The target was the small subunit of an archaeal phosphomevalonate dehydratase. Its site was a largely hydrophobic surface formed by two helical stretches, bordered by strands and by a loop offering a serine hydroxyl.

Target sequence: MKLKGKGIGKVVVEGEVIVSRKPLSFLGGVDPETGTITDPESDIKGESITGKILVFPKGKGSTVGSYILYALSKNGKGPKAIIVEEAEPIVTAGAIISGIPLITNVDISKLKTGMRVRINPQEGEVEILAEGNL

Starting minibinder, 93 residues: GLTPYEIAKKAFYELMEFSGGKNKQKVVIGVIGFIVEAAKKKEDLKLFLRFLMKELGLKTKEELIDFFEKYLPDDPPTRKNKKRIIKTIRELN

Co-folded model of the target and the binder:
Amino acid sequence: MKLKGKGIGKVVVEGEVIVSRKPLSFLGGVDPETGTITDPESDIKGESITGKILVFPKGKGSTVGSYILYALSKNGKGPKAIIVEEAEPIVTAGAIISGIPLITNVDISKLKTGMRVRINPQEGEVEILAEGNL
Amino acid sequence: GLTPYEIAKKAFYELMEFSGGKNKQKVVIGVIGFIVEAAKKKEDLKLFLRFLMKELGLKTKEELIDFFEKYLPDDPPTRKNKKRIIKTIRELN
Repeated sequence: MKLKGKGIGKVVVEGEVIVSRKPLSFLGGVDPETGTITDPESDIKGESITGKILVFPKGKGSTVGSYILYALSKNGKGPKAIIVEEAEPIVTAGAIISGIPLITNVDISKLKTGMRVRINPQEGEVEILAEGNL
Repeated sequence: GLTPYEIAKKAFYELMEFSGGKNKQKVVIGVIGFIVEAAKKKEDLKLFLRFLMKELGLKTKEELIDFFEKYLPDDPPTRKNKKRIIKTIRELN
């Protein structure tokens, strides 16, 4: 199954998906030193996003979020790629600054935590490779 | 490696291209939080603010101040950064 959206970046990546069904804040919601979700309102609180394909509907919160995503990447704790339904300028800028591939304009209802996907940002494509052990 | 100014400038152009050359205010808002936090030296922020005046076609410091007053969100961390941005604009030559 392939989902179609609009991509940023040039590198094709594969990885395991982690899905938040709620908007995600990077400032105060993700610890840049550990890659752990700390937002008490998050449905993935306590989970690590490091090296995963992070899926959420849209960003929320401060303009500082672009810097937090950069700090995550600099610490080696950032996500491998990002998939969102809506491209907020803060998250999009953070992905560009950090060199993290991003796909936007995707209906994320088809994606579930534990799935393995391939992302082709130049084609705006998300391909589900395995459903995981659901 | 690239300075914070060079990173922000590159990101501005990439985000402009991604948006099809539209919504310059959103592009600026997306990048400004990075440069304010990343710029250890005030000069990198000053360089980026001068770059923005040129890219937005703004001729006076007051026009740039008005831009940030209008478009920056009002959350507490952003409000703190807005004060620093405005102070730095007033220091441009």

The structures and effects on binding described here were a prediction model's best guesses, and none was measured.

At the outset, the binder's first helix laid Ile7, Ala11, Glu14 and Leu15 across target Thr92, Ala93, Ile96 and Ile97, while its Phe18 reached target Lys6 and Ile8. The second helix ran from target Pro89 to Val64, Ser66, Tyr67 and Tyr70. Binder Pro73, Asp75, Pro77 and Thr78 gathered around target Ser62 and Thr63. Each mutant was made from the best design so far, the parent sequence, and compared with it.

The interface after E14R+G33N was predicted to be less stable. Binder Arg14 leaned on target Ile96 as the glutamate had, and Asn33 added a hydrogen bond to target Thr63. However, the backbone of neighbouring binder Phe34 lost its bond to target Ser66, so a side chain at 33 may have hindered the helix's close approach.

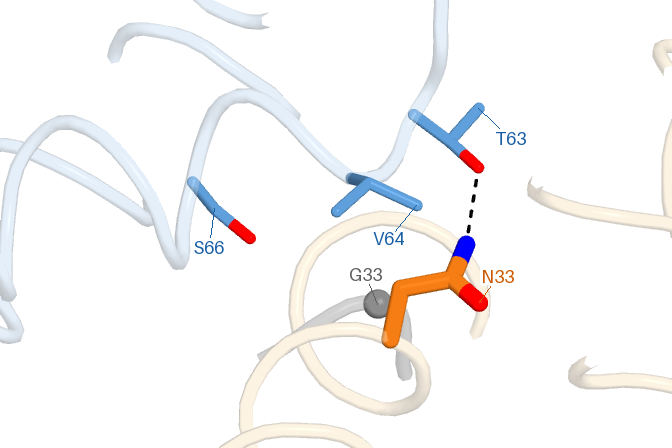
Binder G33N beside target Thr63, Val64 and Ser66, with the old residue in gray, the new in orange and the target's residues in blue. Dashes in these pictures mark polar contacts in a single prediction; the text goes by what most predictions agree on, which may be fewer bonds.

V31M+A38L seemed to diminish predicted affinity sharply. Binder Met31 stayed at the margin of the interface, while Leu38 only grazed target Tyr67 and Tyr70, where alanine had sat snugly against Tyr67. Binder Ile7 also left target Ile97. The leucine was perhaps too bulky, though the methionine could have shared the blame.

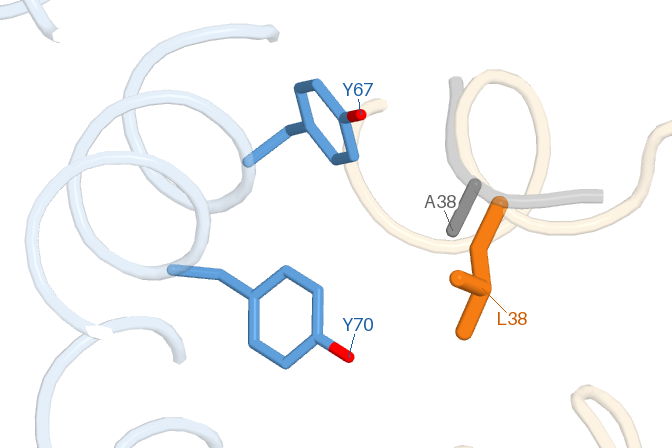
Binder A38L with target Tyr67 and Tyr70.

Carrying I7K+V31I, the binder was improved in modelled binding, and this became the parent sequence. Binder position 7 switched from target Ile97 to Tyr70, where a lysine could lay its methylenes on the ring and keep its charge in water. Binder Ile31 only brushed target Ser66 and Ala93, and the two contributions could not be separated.

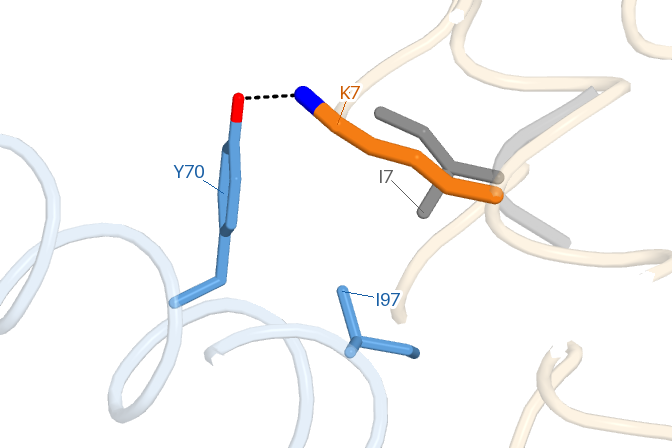
Binder I7K with target Tyr70 and Ile97.

After F18L+I29R, the computed interface was about as stable as before, so the parent sequence stayed. Binder Leu18 kept the backbone hydrogen bond to target Lys6 and the contact with Ile8, but lacked the ring's reach to Thr92 and Thr104. Binder Arg29 settled against target Thr63, which isoleucine had scarcely met, possibly offsetting that loss.

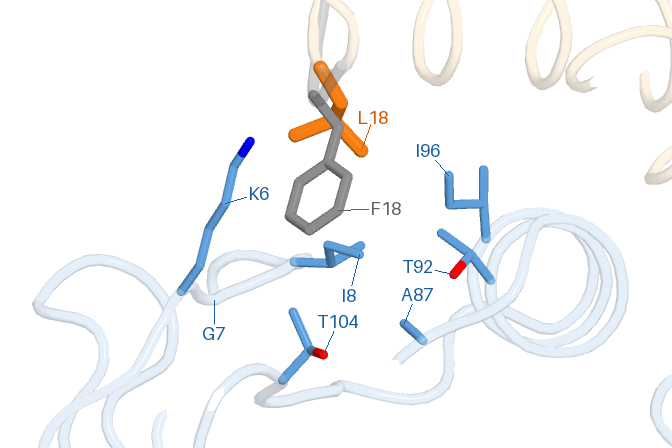
Binder F18L among target residues including Lys6, Ile8, Thr92 and Thr104.

F18I+P77F appeared to lower predicted affinity greatly. Binder Ile18 retained only target Ile8 and, unlike leucine, lost the backbone bond to Lys6. Binder Phe77 met target Leu27 as proline had, but binder Asp75 and Thr78 both lost their hydrogen bonds to target Ser62. The proline may have been holding that segment in shape.

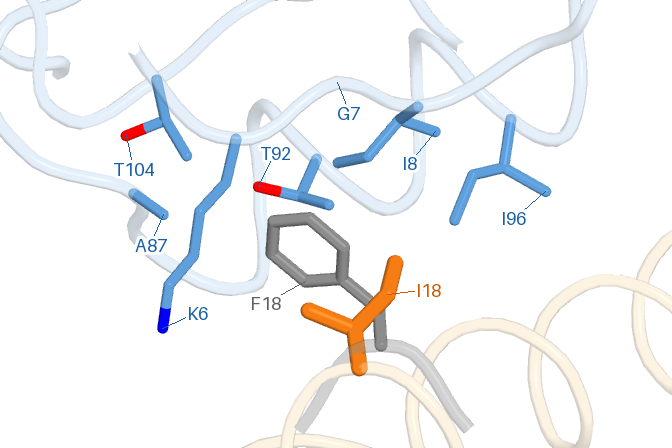
Binder F18I among target residues including Lys6, Ile8, Thr92 and Thr104.

With E37D+D75P, the binder was severely impaired in modelled binding, and it shifted on the target. Binder Asp37 gave up the glutamate's contacts with target Val64 and Tyr67 for Tyr70 and a salt bridge to Lys74. Binder Pro75 lay against target Val64, without the aspartate's hydrogen bond to Ser62. The new contacts apparently could not repay these losses, which included the bond from binder Phe34 to target Ser66.

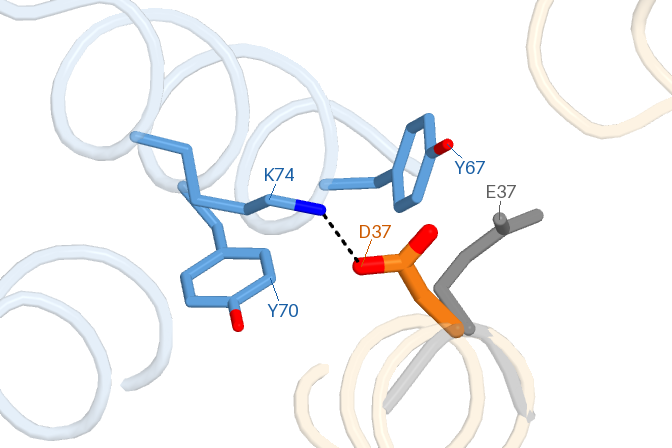
Binder E37D with target Tyr67, Tyr70 and Lys74, the old binder superimposed on the new pose.

E14Y+I31D seemed to cut expected affinity drastically. The mutant could not be placed reliably on the target, leaving no new contacts to interpret. Binder Glu14 had rested on target Ile96, and Ile31 had lain near target Ser66 and Ala93. Burying a charge at 31 was a plausible cause, but the tyrosine could not be excluded.

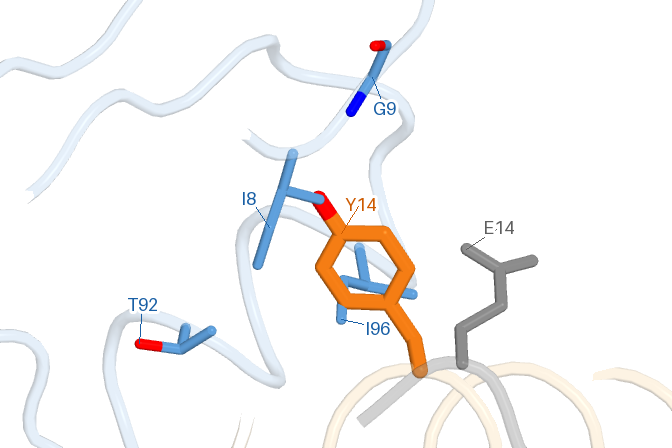
Binder E14Y with target Ile8, Gly9, Thr92 and Ile96, the mutant superimposed on the earlier design's pose.

The interface after I29G+E37L was less stable in the prediction. Binder Leu37 covered target Val64 and Tyr67 as glutamate had, and position 29 remained peripheral, although binder Thr78 loosened against target Thr63. These contacts explained little; a glycine within the second helix may have made it less rigid.

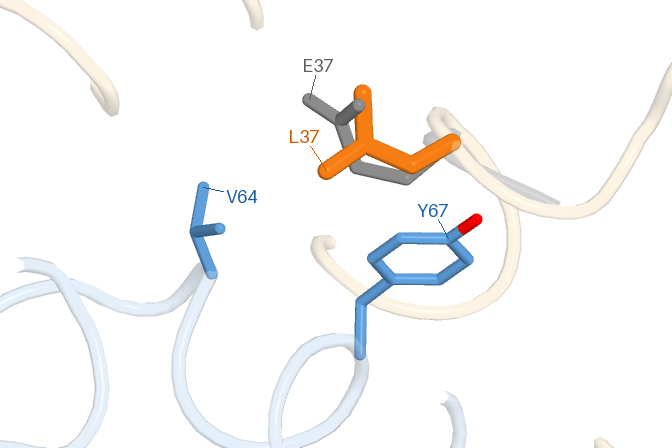
Binder E37L with target Val64 and Tyr67.

K22E+I32F seemed to enhance predicted affinity, and both mutations passed into the parent sequence. Binder Phe32 reached target Thr63, whereas isoleucine had made no lasting contact. Binder residue 22 stayed clear of the target as either lysine or glutamate. The added packing was the more visible explanation, though the charge reversal might also have helped.

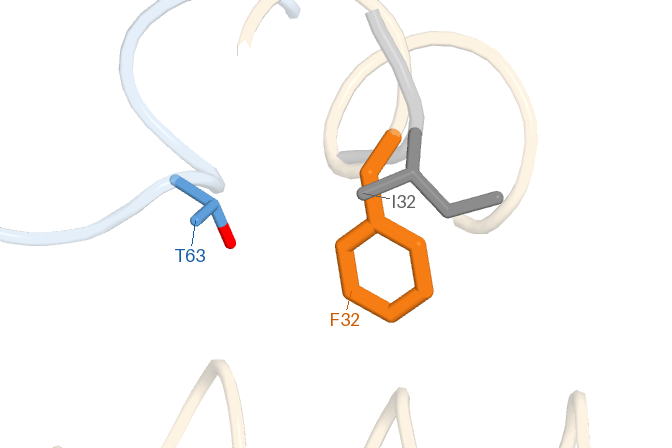
Binder I32F with target Thr63.

Carrying K24Y+P73K, the binder was greatly impaired in computed binding. Binder position 24 made no lasting target contact before or after, and Lys73 abandoned the proline's contact with target Thr63. Binder Thr78 also lost hydrogen bonds to target Ser62 and the Thr63 backbone, suggesting that the proline had helped position the loop.

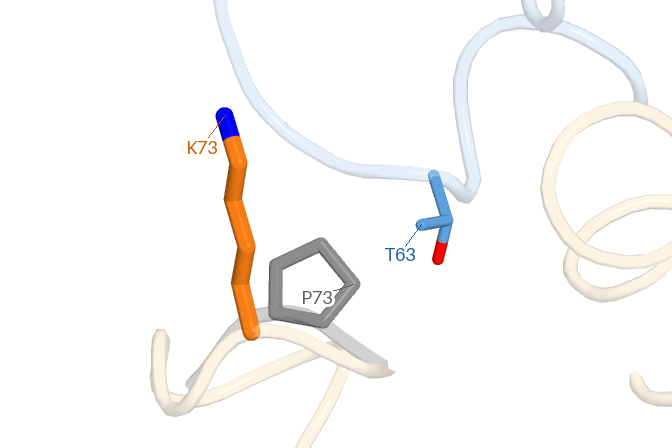
Binder P73K with target Thr63.

After K24Y+N81H, the modelled interface was less stable. Binder Tyr24 again found no partner, and His81 merely skimmed target Val64, like the asparagine before it. The cost looked indirect, since binder Thr78 no longer pressed against target Thr63 or bonded to its backbone.

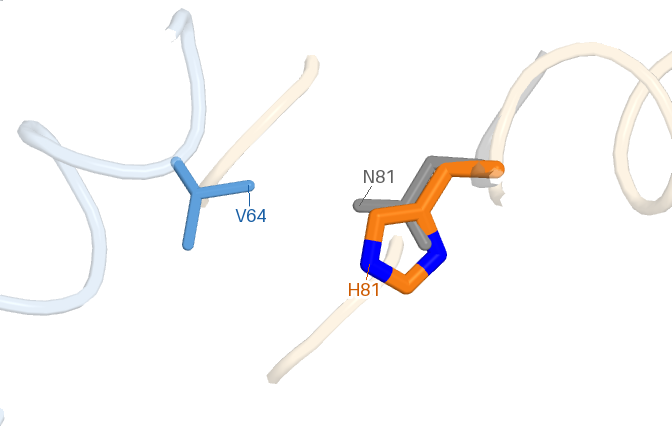
Binder N81H with target Val64.

L15I+K24Y appeared to diminish predicted affinity steeply. Binder Ile15 still touched target Thr92, Ala93 and Ile96, and Tyr24 remained outside the interface. Yet packing was lost between binder Phe18 and target Thr92, and between binder Thr78 and target Thr63. A beta-branched residue may have sat poorly in the first helix, although its effect was not isolated.

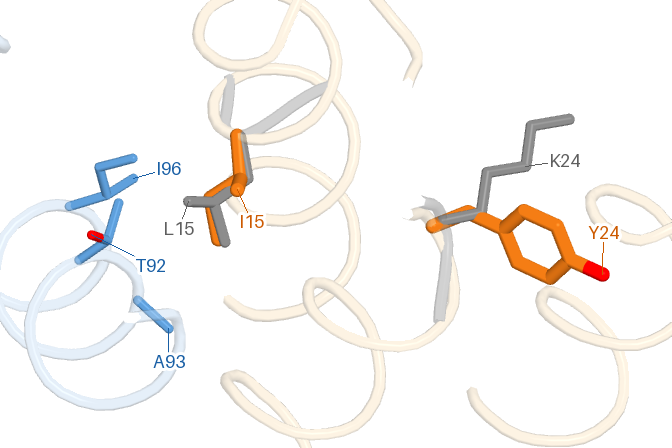
Binder L15I+K24Y with target Thr92, Ala93 and Ile96.

With G20E+K24Y, the binder was much weaker in modelled binding. Binder Glu20 formed a salt bridge with target Lys6 where glycine had offered nothing, but binder Thr78 lost its bond to target Ser62. The loop might have needed glycine's backbone freedom, or binder Tyr24, still without a target partner, might have disturbed the fold.

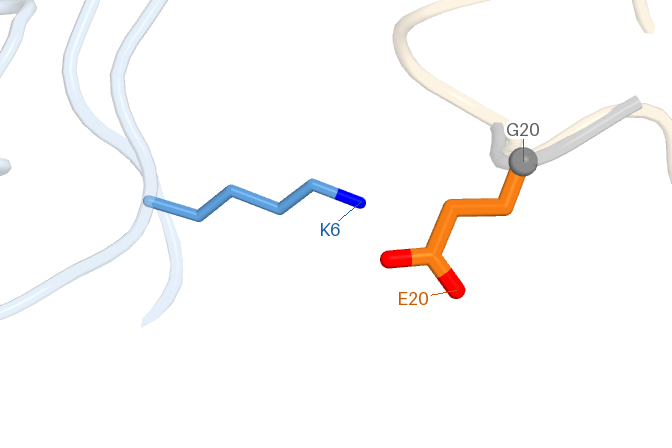
Binder G20E with target Lys6.

The interface after P4L+N81H was predicted to be far less stable. Binder position 4 stayed off the target, and position 81 still only skimmed target Val64. Elsewhere, binder Lys7, Phe32 and Pro77 parted from target Tyr70, Thr63 and Ser62, respectively. Contacts at the mutated positions did not explain such widespread loosening.

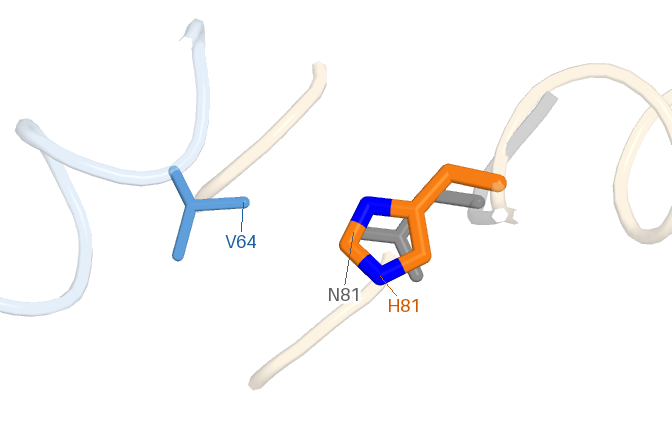
Binder N81H beside target Val64.

K24Y+T78S seemed to reduce expected affinity markedly. Binder Thr78 had nestled against target Thr63 and hydrogen-bonded to its side chain, its backbone and Ser62, whereas serine kept only a bond to Thr63. Binder Phe32 lost its contact too, Asp75 lost its bond to target Ser62, and binder Tyr24 added none. Threonine's methyl group probably helped both to pack and to aim the hydroxyl.

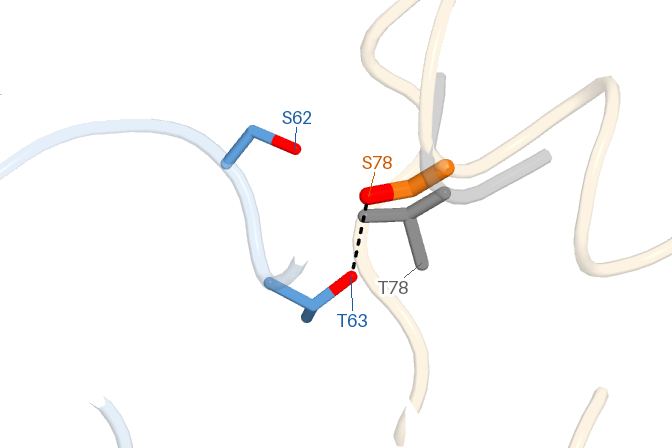
Binder T78S with target Ser62 and Thr63.

Carrying P73K+T78S, the binder was impaired in predicted binding. Binder Lys73 and Phe32 came away from target Thr63, Ser78 hardly reached it, and binder Asp75 let go of target Ser62. Even so, the penalty was smaller than when either mutation accompanied K24Y, hinting that the tyrosine carried a cost of its own.

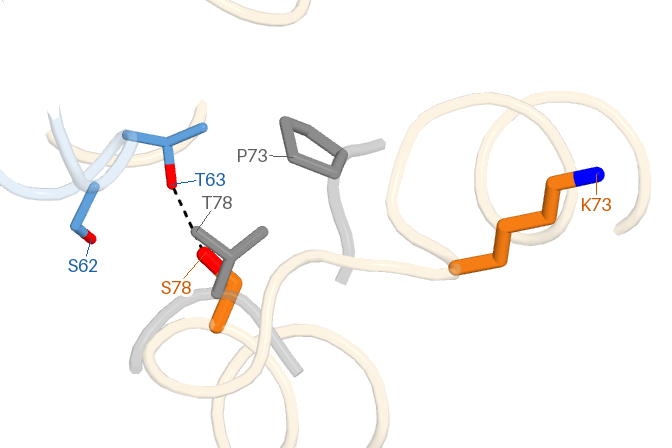
Binder P73K+T78S with target Ser62 and Thr63.

After K26F+I29V, the computed interface was far less stable. Binder Phe26 added target Thr92 to the lysine's contact with Pro89, and the formerly peripheral binder position 29 also met Pro89. In exchange, binder Leu15 left target Thr92, Glu37 left target Val64, and Phe34 lost its bond to target Ser66. Bulk near one end of the second helix may have levered the rest away.

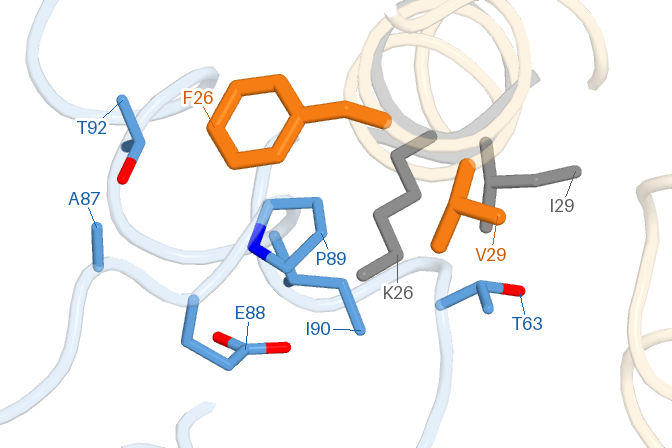
Binder K26F+I29V among target residues including Thr63, Pro89, Ile90 and Thr92.

The best design overall carried I7K+K22E+V31I+I32F. It was predicted to bind better than the starting design, with a confidently modelled interface.

Final sequence: GLTPYEKAKKAFYELMEFSGGENKQKVVIGIFGFIVEAAKKKEDLKLFLRFLMKELGLKTKEELIDFFEKYLPDDPPTRKNKKRIIKTIRELN

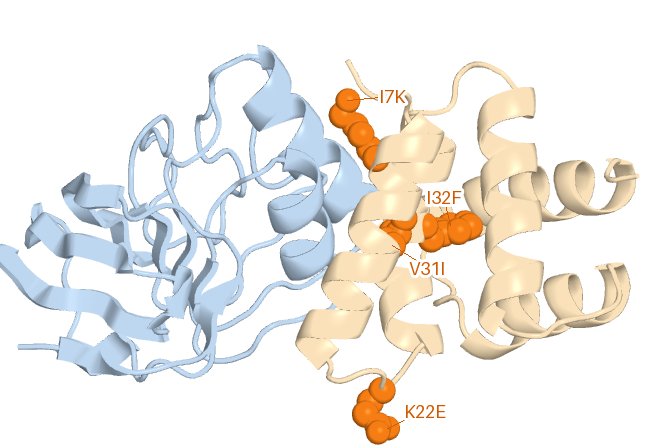
The whole final complex, with the target in pale blue, the binder in pale orange and side chains that differ from the start as orange spheres.

Taken together, the predictions favored a binder that covered the target's Thr92, Ala93, Ile96 and Ile97 patch with its own Ala11, Glu14 and Leu15. At binder position 18, they favored phenylalanine, or possibly leucine, with the backbone bonded to target Lys6. Along the second helix, they preferred small residues at 33 and 38, a glutamate at 37 lying across target Val64 and Tyr67, and backbone bonds from binder Gly30 and Phe34 to target Ser66. The gains came with a long lysine at 7 against target Tyr70 and an aromatic ring at 32 against target Thr63, each alongside a second mutation.

Around target Ser62 and Thr63, the predictions favored a precise polar arrangement of binder Asp75 and Thr78, framed by prolines at 73 and 77. They disfavored disturbing that segment, and went against mutants with isoleucine at binder position 15 or 18, aspartate at 31, tyrosine at 24 or added bulk at 26 or 38. Because mutations came in pairs, these individual preferences remained inferences, but a new salt bridge or hydrogen bond repeatedly failed to improve predicted binding when existing bonds to target Ser62 or Ser66 were lost.